User: What surface does my antibody Fv cover on small nuclear ribonucleoprotein F?

Target: MSSLPLNPKPFLNGLTGKPVMVKLKWGMEYKGYLVSVDGYMNMQLANTEEYIDGALSGHLGEVLIRCNNVLYIRGVEEEEEDGEMRE

Starting design: VH: QVQLVQSGAEVKKPGSSVKVSCKASGYTFDNYAISWVRQAPGQGLEYLGIIILGIDEANYNEKFKGRVTITADKSTSTAYMELSSLRSEDTAVYYCARHSSPGVITVKDELVWGQGTMVTVSS VL: DVVMTQSPLSLPVTLGQPASISCRSSQSVAKLFGITFLYWFQQRPGQSPRRLIYKVSNRDSGVPDRFSGSGSGTDFTLKISRVEAEDVGVYYCMQDDIGIWTFGQGTKLEIK

Predicted structure:
């Protein structure tokens, strides 16, 4: 899928404070809360989890991601707790 | 415990090559980078290059122009630095160090050094 | 090309007295989200380098509080409030620019 033709900066600013999934050009994915985006679209994530081939590989906490390594970013829905804590 | 254990000291003749190993343990090898640094007797620290394990890509200090090769064997969690066409000025302690990959930086990342490998080049 | 210049290169100090080491960079040190990638290392004779200070002013684990780092932009300082015998060694500043390390030339601290 090609990227949207729209300017991605307003989209990223709208995701600040929300959970995101960031995929790097070499395949690793990072799921965390988007804390900050700078003028070069570098990103600061909190509570970050690393995924390799769709599988959780680690918990990294605070992570800084250089924009030139990003293949795409998308918002993710926060999981809705189904009444009580399970698992 | 994150740990880097390097191969033992070596004595080499000019014109030959040396390959220093750096065996990693206590972490997920593929998620980090390993850099190589050397120190000649009485001299400062000198950066040789880096291997980024997640993409299996190496980059080198231009000063070493084709004499240094940095590789890794992911199945043994071991990085290697090979220096060819050795000269007497290559006599140094060679260190490996593990740190965050350049594209994804953890703020609380630990920097861990190997114990060093003395390489002596003499006739 | 970034150059990291330390002064002084040799620092004889009386036990119990303060010490100060300057590190100047030819360009603003690499920085992201307000985090400056400037580090200080101590190396005792025959040992691997030991990180003292990470990201300008943060003491690494096990580093005594008599060590402090400060600075911004191109000018950085390592201070030792009261020099002790175990502080003898060579001190290096370093910039980490996306995995590319540039070291200062080192400052040899000695007890006079």
């Amino acid at each position: 899928m090609s990227s949207l033709p729209l300017n991605p900066k307003p989209f990223l600013n709208g995701l600040t404070g929300k959970p995101v999934m960031v995929k790097l050009k070499w395949g690793m994915e990072y799921k965390g809360y988007l804390v900050s985006v700078d003028g070069y679209m570098n990103m600061q994530l909190a509570n970050t989890e690393e995924y390799i081939d769709g599988a959780l590989s680690g918990h990294l906490g605070e992570v800084l991601i250089r924009c030139n390594n990003v293949l795409y970013i998308r918002g993710v829905e926060e999981e809705e707790e189904d009444g009580e804590m399970r698992e | 415990q994150v740990q880097l254990v390097q191969s033992g000291a070596e004595v080499k003749k000019p014109g030959s090559s040396v390959k220093v190993s750096c065996k990693a343990s206590g972490y997920t090898f593929d998620n980090y980078a390993i850099s190589w640094v050397r120190q000649a007797p009485g001299q400062g620290l000198e950066y040789l290059g880096i291997i980024i394990l997640g993409i299996d890509e190496a980059n080198y200090n231009e000063k070493f122009k084709g004499r240094v090769t940095i590789t890794a064997d992911k199945s043994t969690s071991t990085a290697y630095m090979e220096l060819s066409s050795l000269r007497s000025e290559d006599t140094a302690v060679y260190y490996c160090a593990r740190h965050s990959s350049p594209g994804v930086i953890t703020v609380k990342d630990e920097l861990v050094w190997g114990q060093g490998t003395m390489v002596t080049v003499s006739s | 090309d970034v150059v990291m210049t330390q002064s002084p290169l040799s620092l004889p100090v009386t036990l119990g007295q303060p010490a100060s080491i300057s590190c100047r960079s030819s360009q603003s040190v690499a920085k992201l989200f307000g985090i400056t990638f400037l580090y200080w290392f101590q190396q005792r004779p025959g040992q691997s380098p030991r990180r003292l200070i990470y990201k300008v002013s943060n003491r690494d684990s096990g580093v005594p509080d008599r060590f402090s780092g400060s600075g911004s932009g191109t000018d950085f300082t390592l201070k030792i409030s009261r020099v002790e015998a175990e502080d003898v060694g060579v001190y290096y500043c370093m910039q980490d620019d996306i995995g590319i390390w540039t070291f200062g030339q080192g400052t040899k601290l000695e007890i006079k």

Expert: It covers mostly beta strands and adjoining loops. With each chain numbered sequentially, not by an antibody scheme, CDR-H3 forms backbone hydrogen bonds with target E62, L64 and R66, while heavy-chain V104 rests against target L24, Y30 and V63. CDR-L1 covers the patch around target N42, and CDR-H2 meets target W26. All structures and binding effects here are computed, not measured.

User: What does light-chain L32V do to complex formation?

Expert: Complex formation is predicted to be disfavoured, so the starting design stays. This CDR-L1 leucine lies against target N42 and L64, and the valine variant has no reliable placement. The shorter branch may fail to reach them.

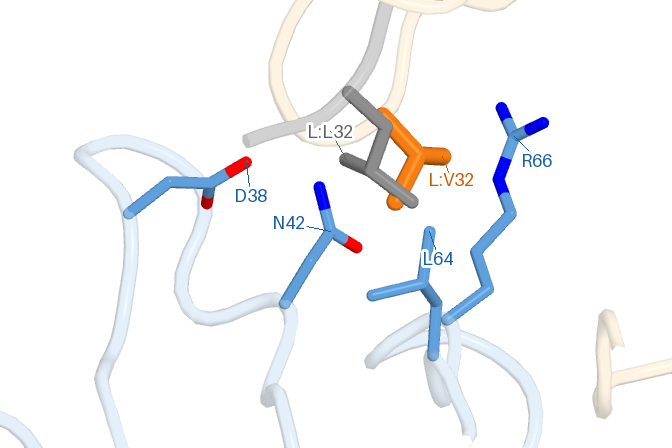
Light-chain L32V near target D38, N42, L64 and R66, with the old side chain gray, the new one orange and target residues blue. These views use one predicted model apiece and draw its polar contacts as dashes; only those that persist from model to model count as bonds in the text.

User: Does light-chain I35F help or hurt?

Expert: It helps greatly in the prediction, giving the best design so far. The CDR-L1 isoleucine only grazes target L64, whereas phenylalanine lies against both E62 and L64, probably filling a gap. Elsewhere, heavy-chain N31 meets target M28, and heavy-chain P102 and G103 gain backbone hydrogen bonds to target R66 and N69, respectively.

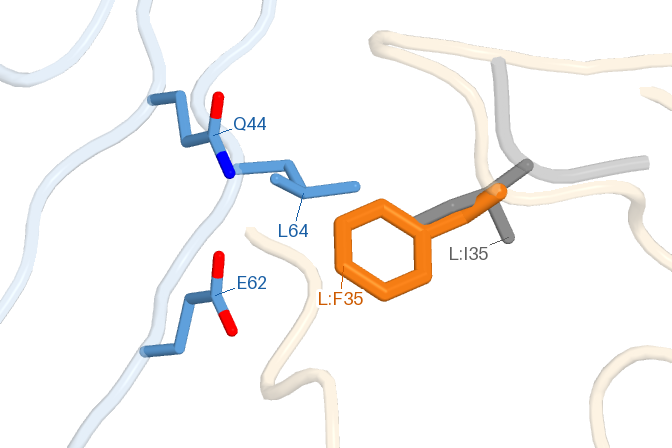
Light-chain I35F near target Q44, E62 and L64.

User: Is binding preserved, improved or reduced if I add heavy-chain V107H and light-chain F33L?

Expert: Predicted binding is greatly reduced, so neither is kept. In CDR-H3, histidine adds a hydrogen bond to target E62 but loses valine's contact with L64. The light-chain leucine loses target S36. Losing nonpolar cover on L64 may be costly, though this step alone cannot separate the replacements.

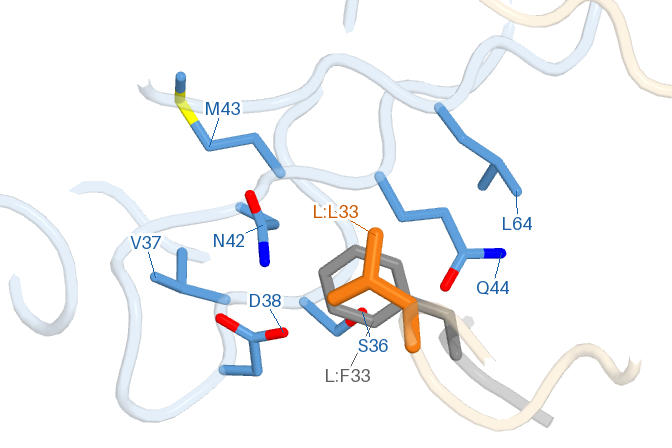
Light-chain F33L near target S36, D38, N42 and L64.

User: Would ordering heavy-chain T28V with light-chain F35W give me a better binder?

Expert: No, a worse one is expected. The CDR-H1 position loses its faint touch on target I52. Tryptophan still covers target E62 and L64, but CDR-H3 loses backbone hydrogen bonds to E62, R66 and N69. The larger ring may crowd that loop, although neither replacement is isolated.

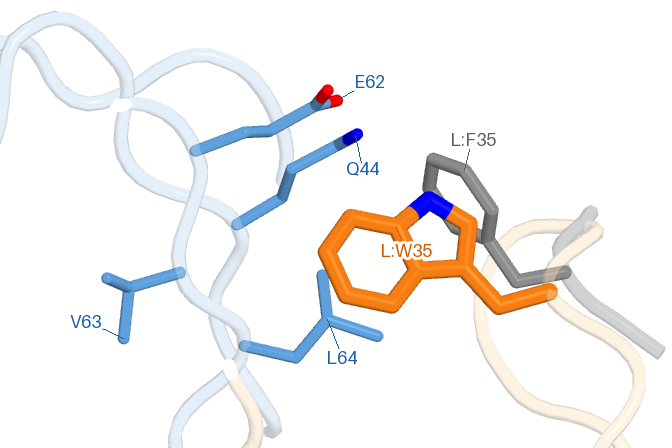
Light-chain F35W near target Q44, E62, V63 and L64.

User: Is light-chain F33L alone better, worse or the same as the best design so far?

Expert: About the same in the prediction, so it is not adopted here. Leucine gives up target S36 but retains V37, D38, N42, M43, Q44 and L64, so the ring seems dispensable. This points to heavy-chain V107H as the likely problem in the earlier pair.

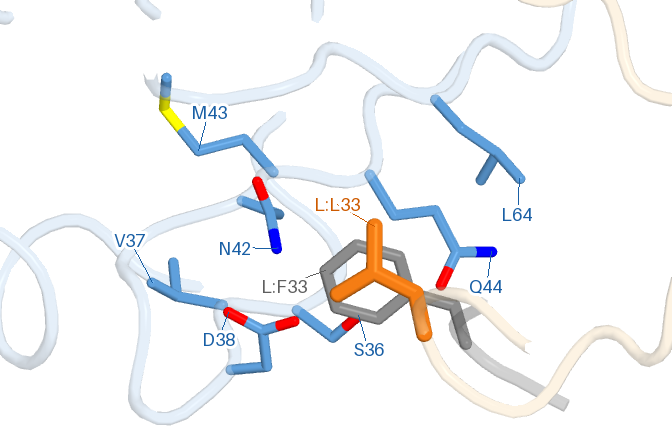
Light-chain F33L near target S36, V37, M43 and Q44.

User: I need to at least match the best design so far. Does heavy-chain V104M with I105W clear that bar?

Expert: No, it is predicted to fall far short. Methionine keeps target Y30 and gains V63, but loses valine's contacts with L24 and W26. Tryptophan retains the backbone bond to target L64 and adds side-chain contact there. This stretch of CDR-H3 may need compact residues, but either replacement could be responsible.

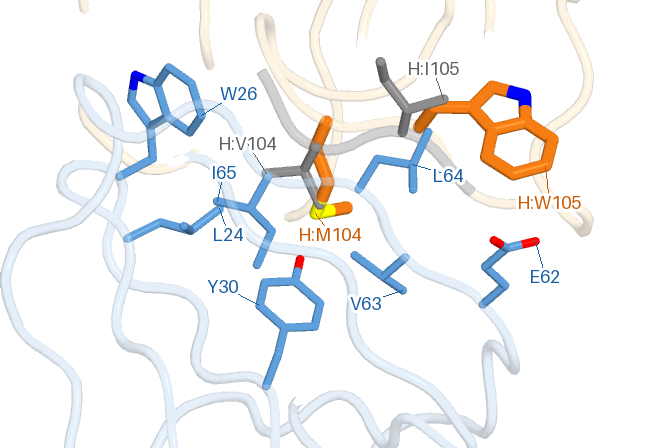
Heavy-chain V104M and I105W near target L24, W26, Y30, V63 and L64.

User: How does heavy-chain G54S affect complex formation?

Expert: It is predicted to leave it essentially unaffected, so glycine stays. This CDR-H2 position goes from brushing target W26 to resting on W26 and M28, without evident benefit.

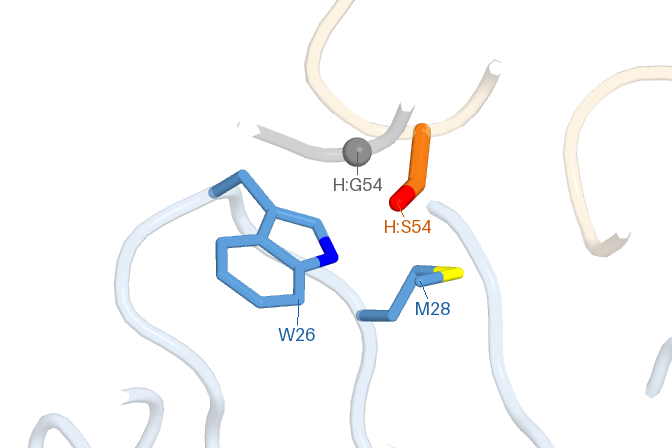
Heavy-chain G54S near target W26 and M28.

User: Does heavy-chain T28R help or hurt?

Expert: Neither, by prediction, and it is set aside. Arginine reaches target I52, which threonine hardly meets. The contact may be too peripheral to repay restraining a flexible side chain.

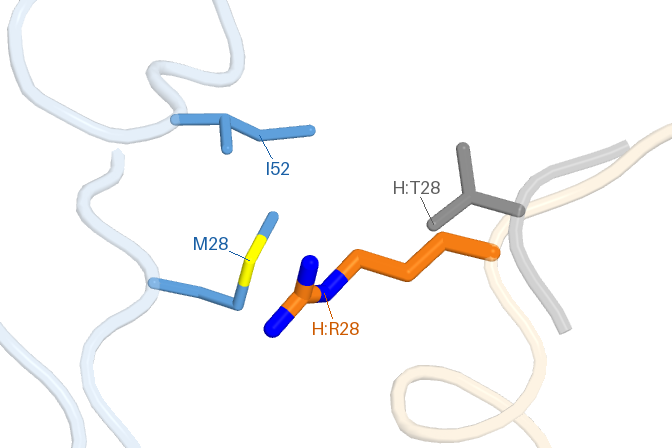
Heavy-chain T28R near target M28 and I52.

User: Is binding preserved, improved or reduced following light-chain F33Y and F35R?

Expert: Modelled binding is sharply reduced. The phenylalanines cover the target's N42 patch, E62 and L64, and the variant has no dependable bound arrangement. Burying a hydroxyl or a charge near target L64 could be costly, but their effects cannot be separated.

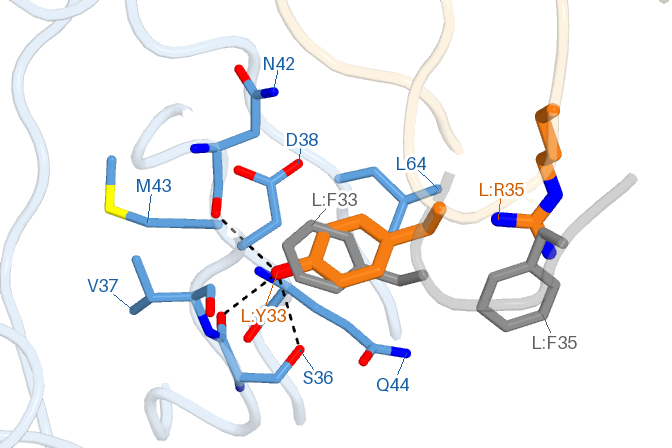
Light-chain F33Y and F35R near target D38, N42, Q44 and L64.

User: Would heavy-chain I55K with light-chain F37E be a better binder to order?

Expert: No, a far worse one is predicted. The heavy-chain isoleucine rests on target W26, and the CDR-L1 phenylalanine skims target L64 and R66. Both replacements put charge at nonpolar positions, a plausible penalty, but the variant's placement is too uncertain to show new contacts.

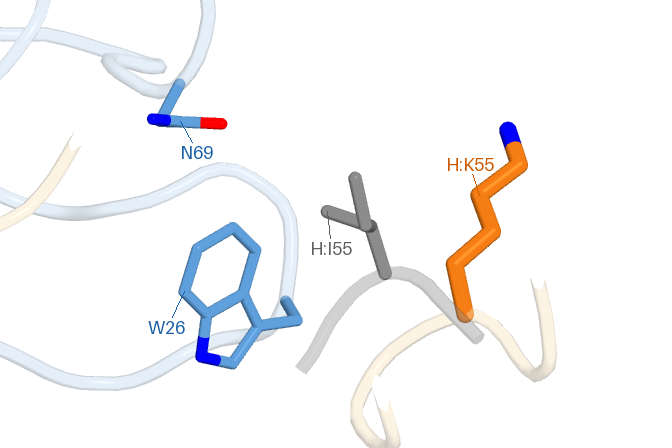
Heavy-chain I55K near target W26 and N69, with the variant laid onto the earlier design's pose.

User: Is light-chain F37V better, worse or the same?

Expert: Far worse in the prediction, with no trustworthy docking. The ring's slight contact with target L64 and R66 does not explain so large a loss. It may instead support the neighbouring binding loops.

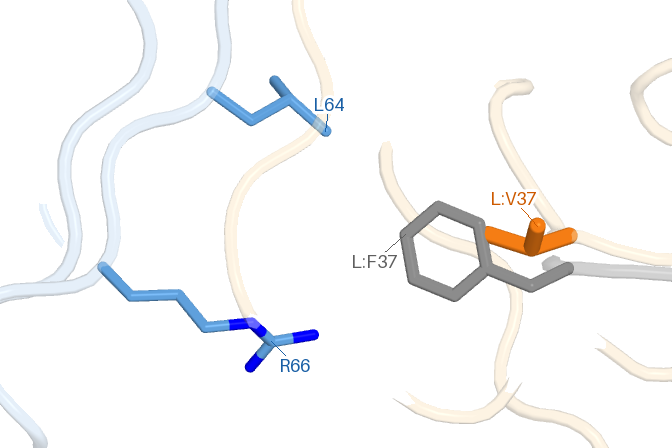
Light-chain F37V near target L64 and R66, with the variant laid onto the earlier design's pose.

User: Does heavy-chain N31I with light-chain F33Y at least match the best design so far?

Expert: No, it is expected to fall well short, and its placement is unresolved. The CDR-H1 asparagine touches target M28 and hydrogen-bonds to E50, a bond isoleucine's side chain cannot make. Tyrosine adds a hydroxyl to the ring covering target N42. It appears in another failing pair too, which makes it suspect without isolating it.

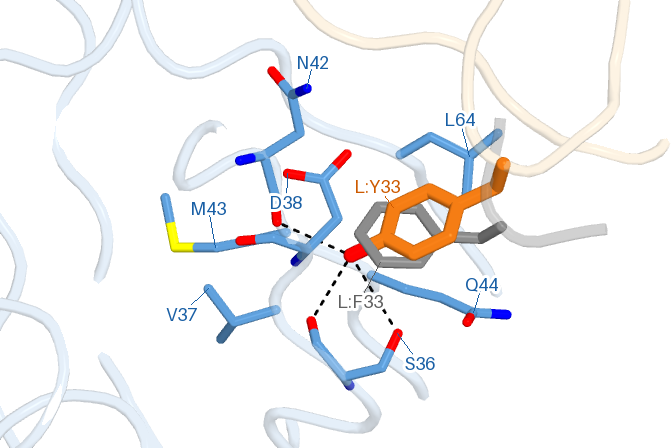
Light-chain F33Y near target S36, D38, N42 and Q44.

User: What is the outcome of heavy-chain G54I for complex formation?

Expert: No real change is predicted, so glycine remains. Isoleucine settles against target W26 and M28, while heavy-chain N31 loses M28, perhaps simply trading contacts.

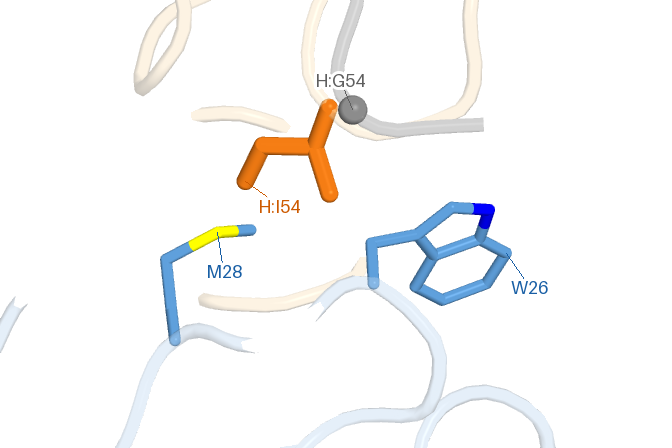
Heavy-chain G54I near target W26 and M28.

User: Does heavy-chain G54P help or hurt?

Expert: Neither, as modelled, and it is not kept. Proline also reaches target W26 and M28. Polar, branched and cyclic residues all tie with glycine, suggesting a tolerant position.

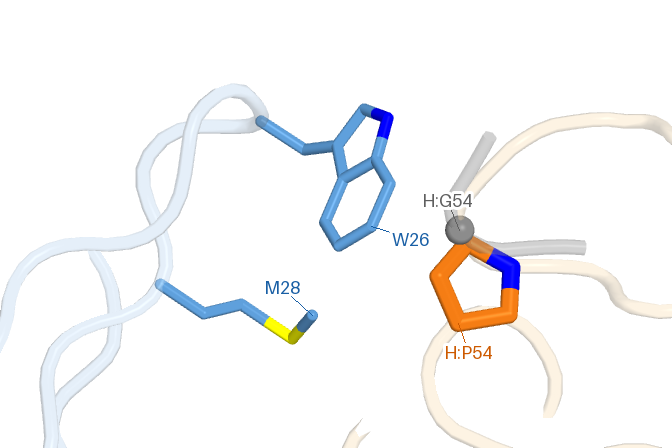
Heavy-chain G54P near target W26 and M28.

User: Is binding preserved, improved or reduced with heavy-chain G54A and light-chain F37Y?

Expert: It is predicted to be greatly reduced. The binder shifts, with alanine meeting target I52 and tyrosine only grazing L64, and CDR-H3 loses backbone hydrogen bonds to target R66 and N69. Given the tolerance at heavy-chain 54, the added hydroxyl is the likelier cause, though it is not tested alone.

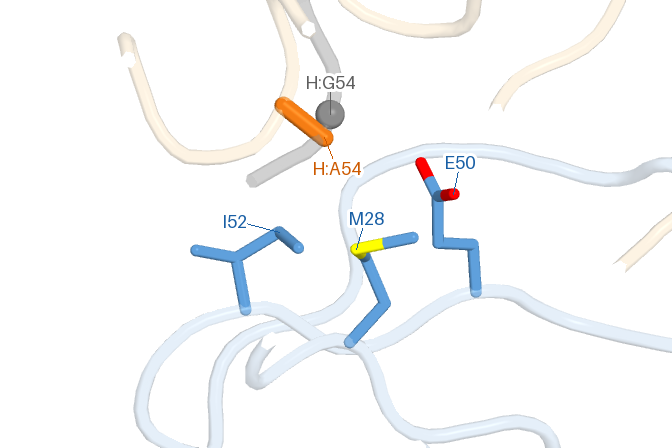
Heavy-chain G54A near target M28, E50 and I52, with the old binder laid onto the new pose.

User: Would ordering heavy-chain T106V with light-chain F33L give me a better binder?

Expert: Yes, a better one is predicted, and both carry forward. The CDR-H3 threonine only skims target L60, E62 and V63, whereas valine, with a methyl in place of the hydroxyl, nestles against nonpolar L60. The light-chain leucine again gives up target S36. Since that replacement is neutral alone, heavy-chain T106V probably supplies the gain.

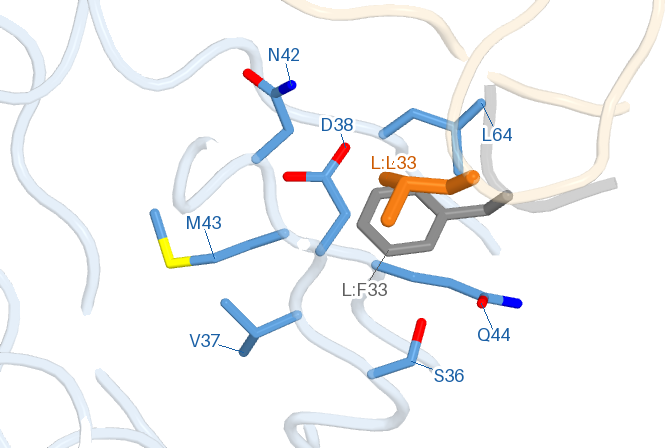
Light-chain F33L near target S36, N42, M43 and L64.

User: Is heavy-chain G103L better, worse or the same as this new best design so far?

Expert: Better in the prediction, and it is kept. Leucine gives CDR-H3 a side chain against target W26 and retains the backbone bond to N69, while heavy-chain V104 regains target V63. Heavy-chain positions 102 and 103 lose their backbone bonds to target R66, and CDR-H1 loses some contact, so the nonpolar gain apparently outweighs those losses.

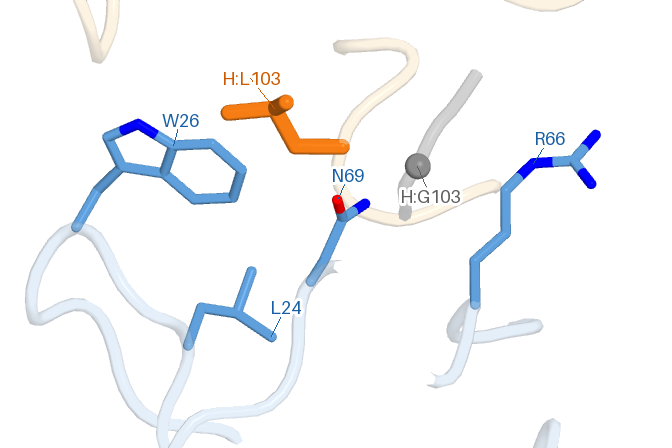
Heavy-chain G103L near target L24, W26, R66 and N69.

User: Which design comes out best overall?

Expert: The one with light-chain F33L and I35F and heavy-chain G103L and T106V. It is predicted to bind far better than the start, with a confidently modelled interface.

Final design: VH: QVQLVQSGAEVKKPGSSVKVSCKASGYTFDNYAISWVRQAPGQGLEYLGIIILGIDEANYNEKFKGRVTITADKSTSTAYMELSSLRSEDTAVYYCARHSSPLVIVVKDELVWGQGTMVTVSS VL: DVVMTQSPLSLPVTLGQPASISCRSSQSVAKLLGFTFLYWFQQRPGQSPRRLIYKVSNRDSGVPDRFSGSGSGTDFTLKISRVEAEDVGVYYCMQDDIGIWTFGQGTKLEIK

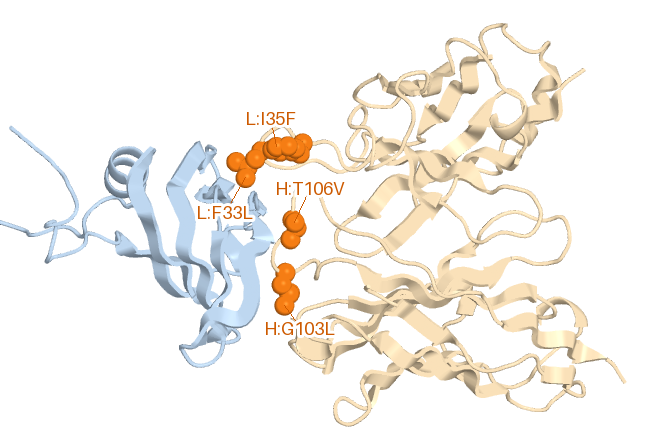
The final complex, with the target pale blue, the binder pale orange and side chains that differ from the start as orange spheres.

User: What does this target want from a binder?

Expert: The predictions favour backbone pairing surrounded by fitted nonpolar side chains. Heavy-chain I105 and V107 hydrogen-bond to the backbone of target L64 and E62. Around them, heavy-chain L103 and I55 cover target W26, heavy-chain V104 fits against target L24, Y30 and V63, and heavy-chain V106 meets target L60.

Around target L64, they favour light-chain leucine at 32, leucine or phenylalanine at 33, and phenylalanine at 35 and 37. Heavy-chain 54 tolerates varied residues and heavy-chain 28 accepts arginine, without predicted gain.

They disfavour shrinking light-chain 32 or 37 to valine. Less certainly, because the evidence comes from pairs, they argue against hydroxyls or charges at light-chain 33, 35 and 37, tryptophan at light-chain 35, and bulkier residues at heavy-chain 104, 105 and 107.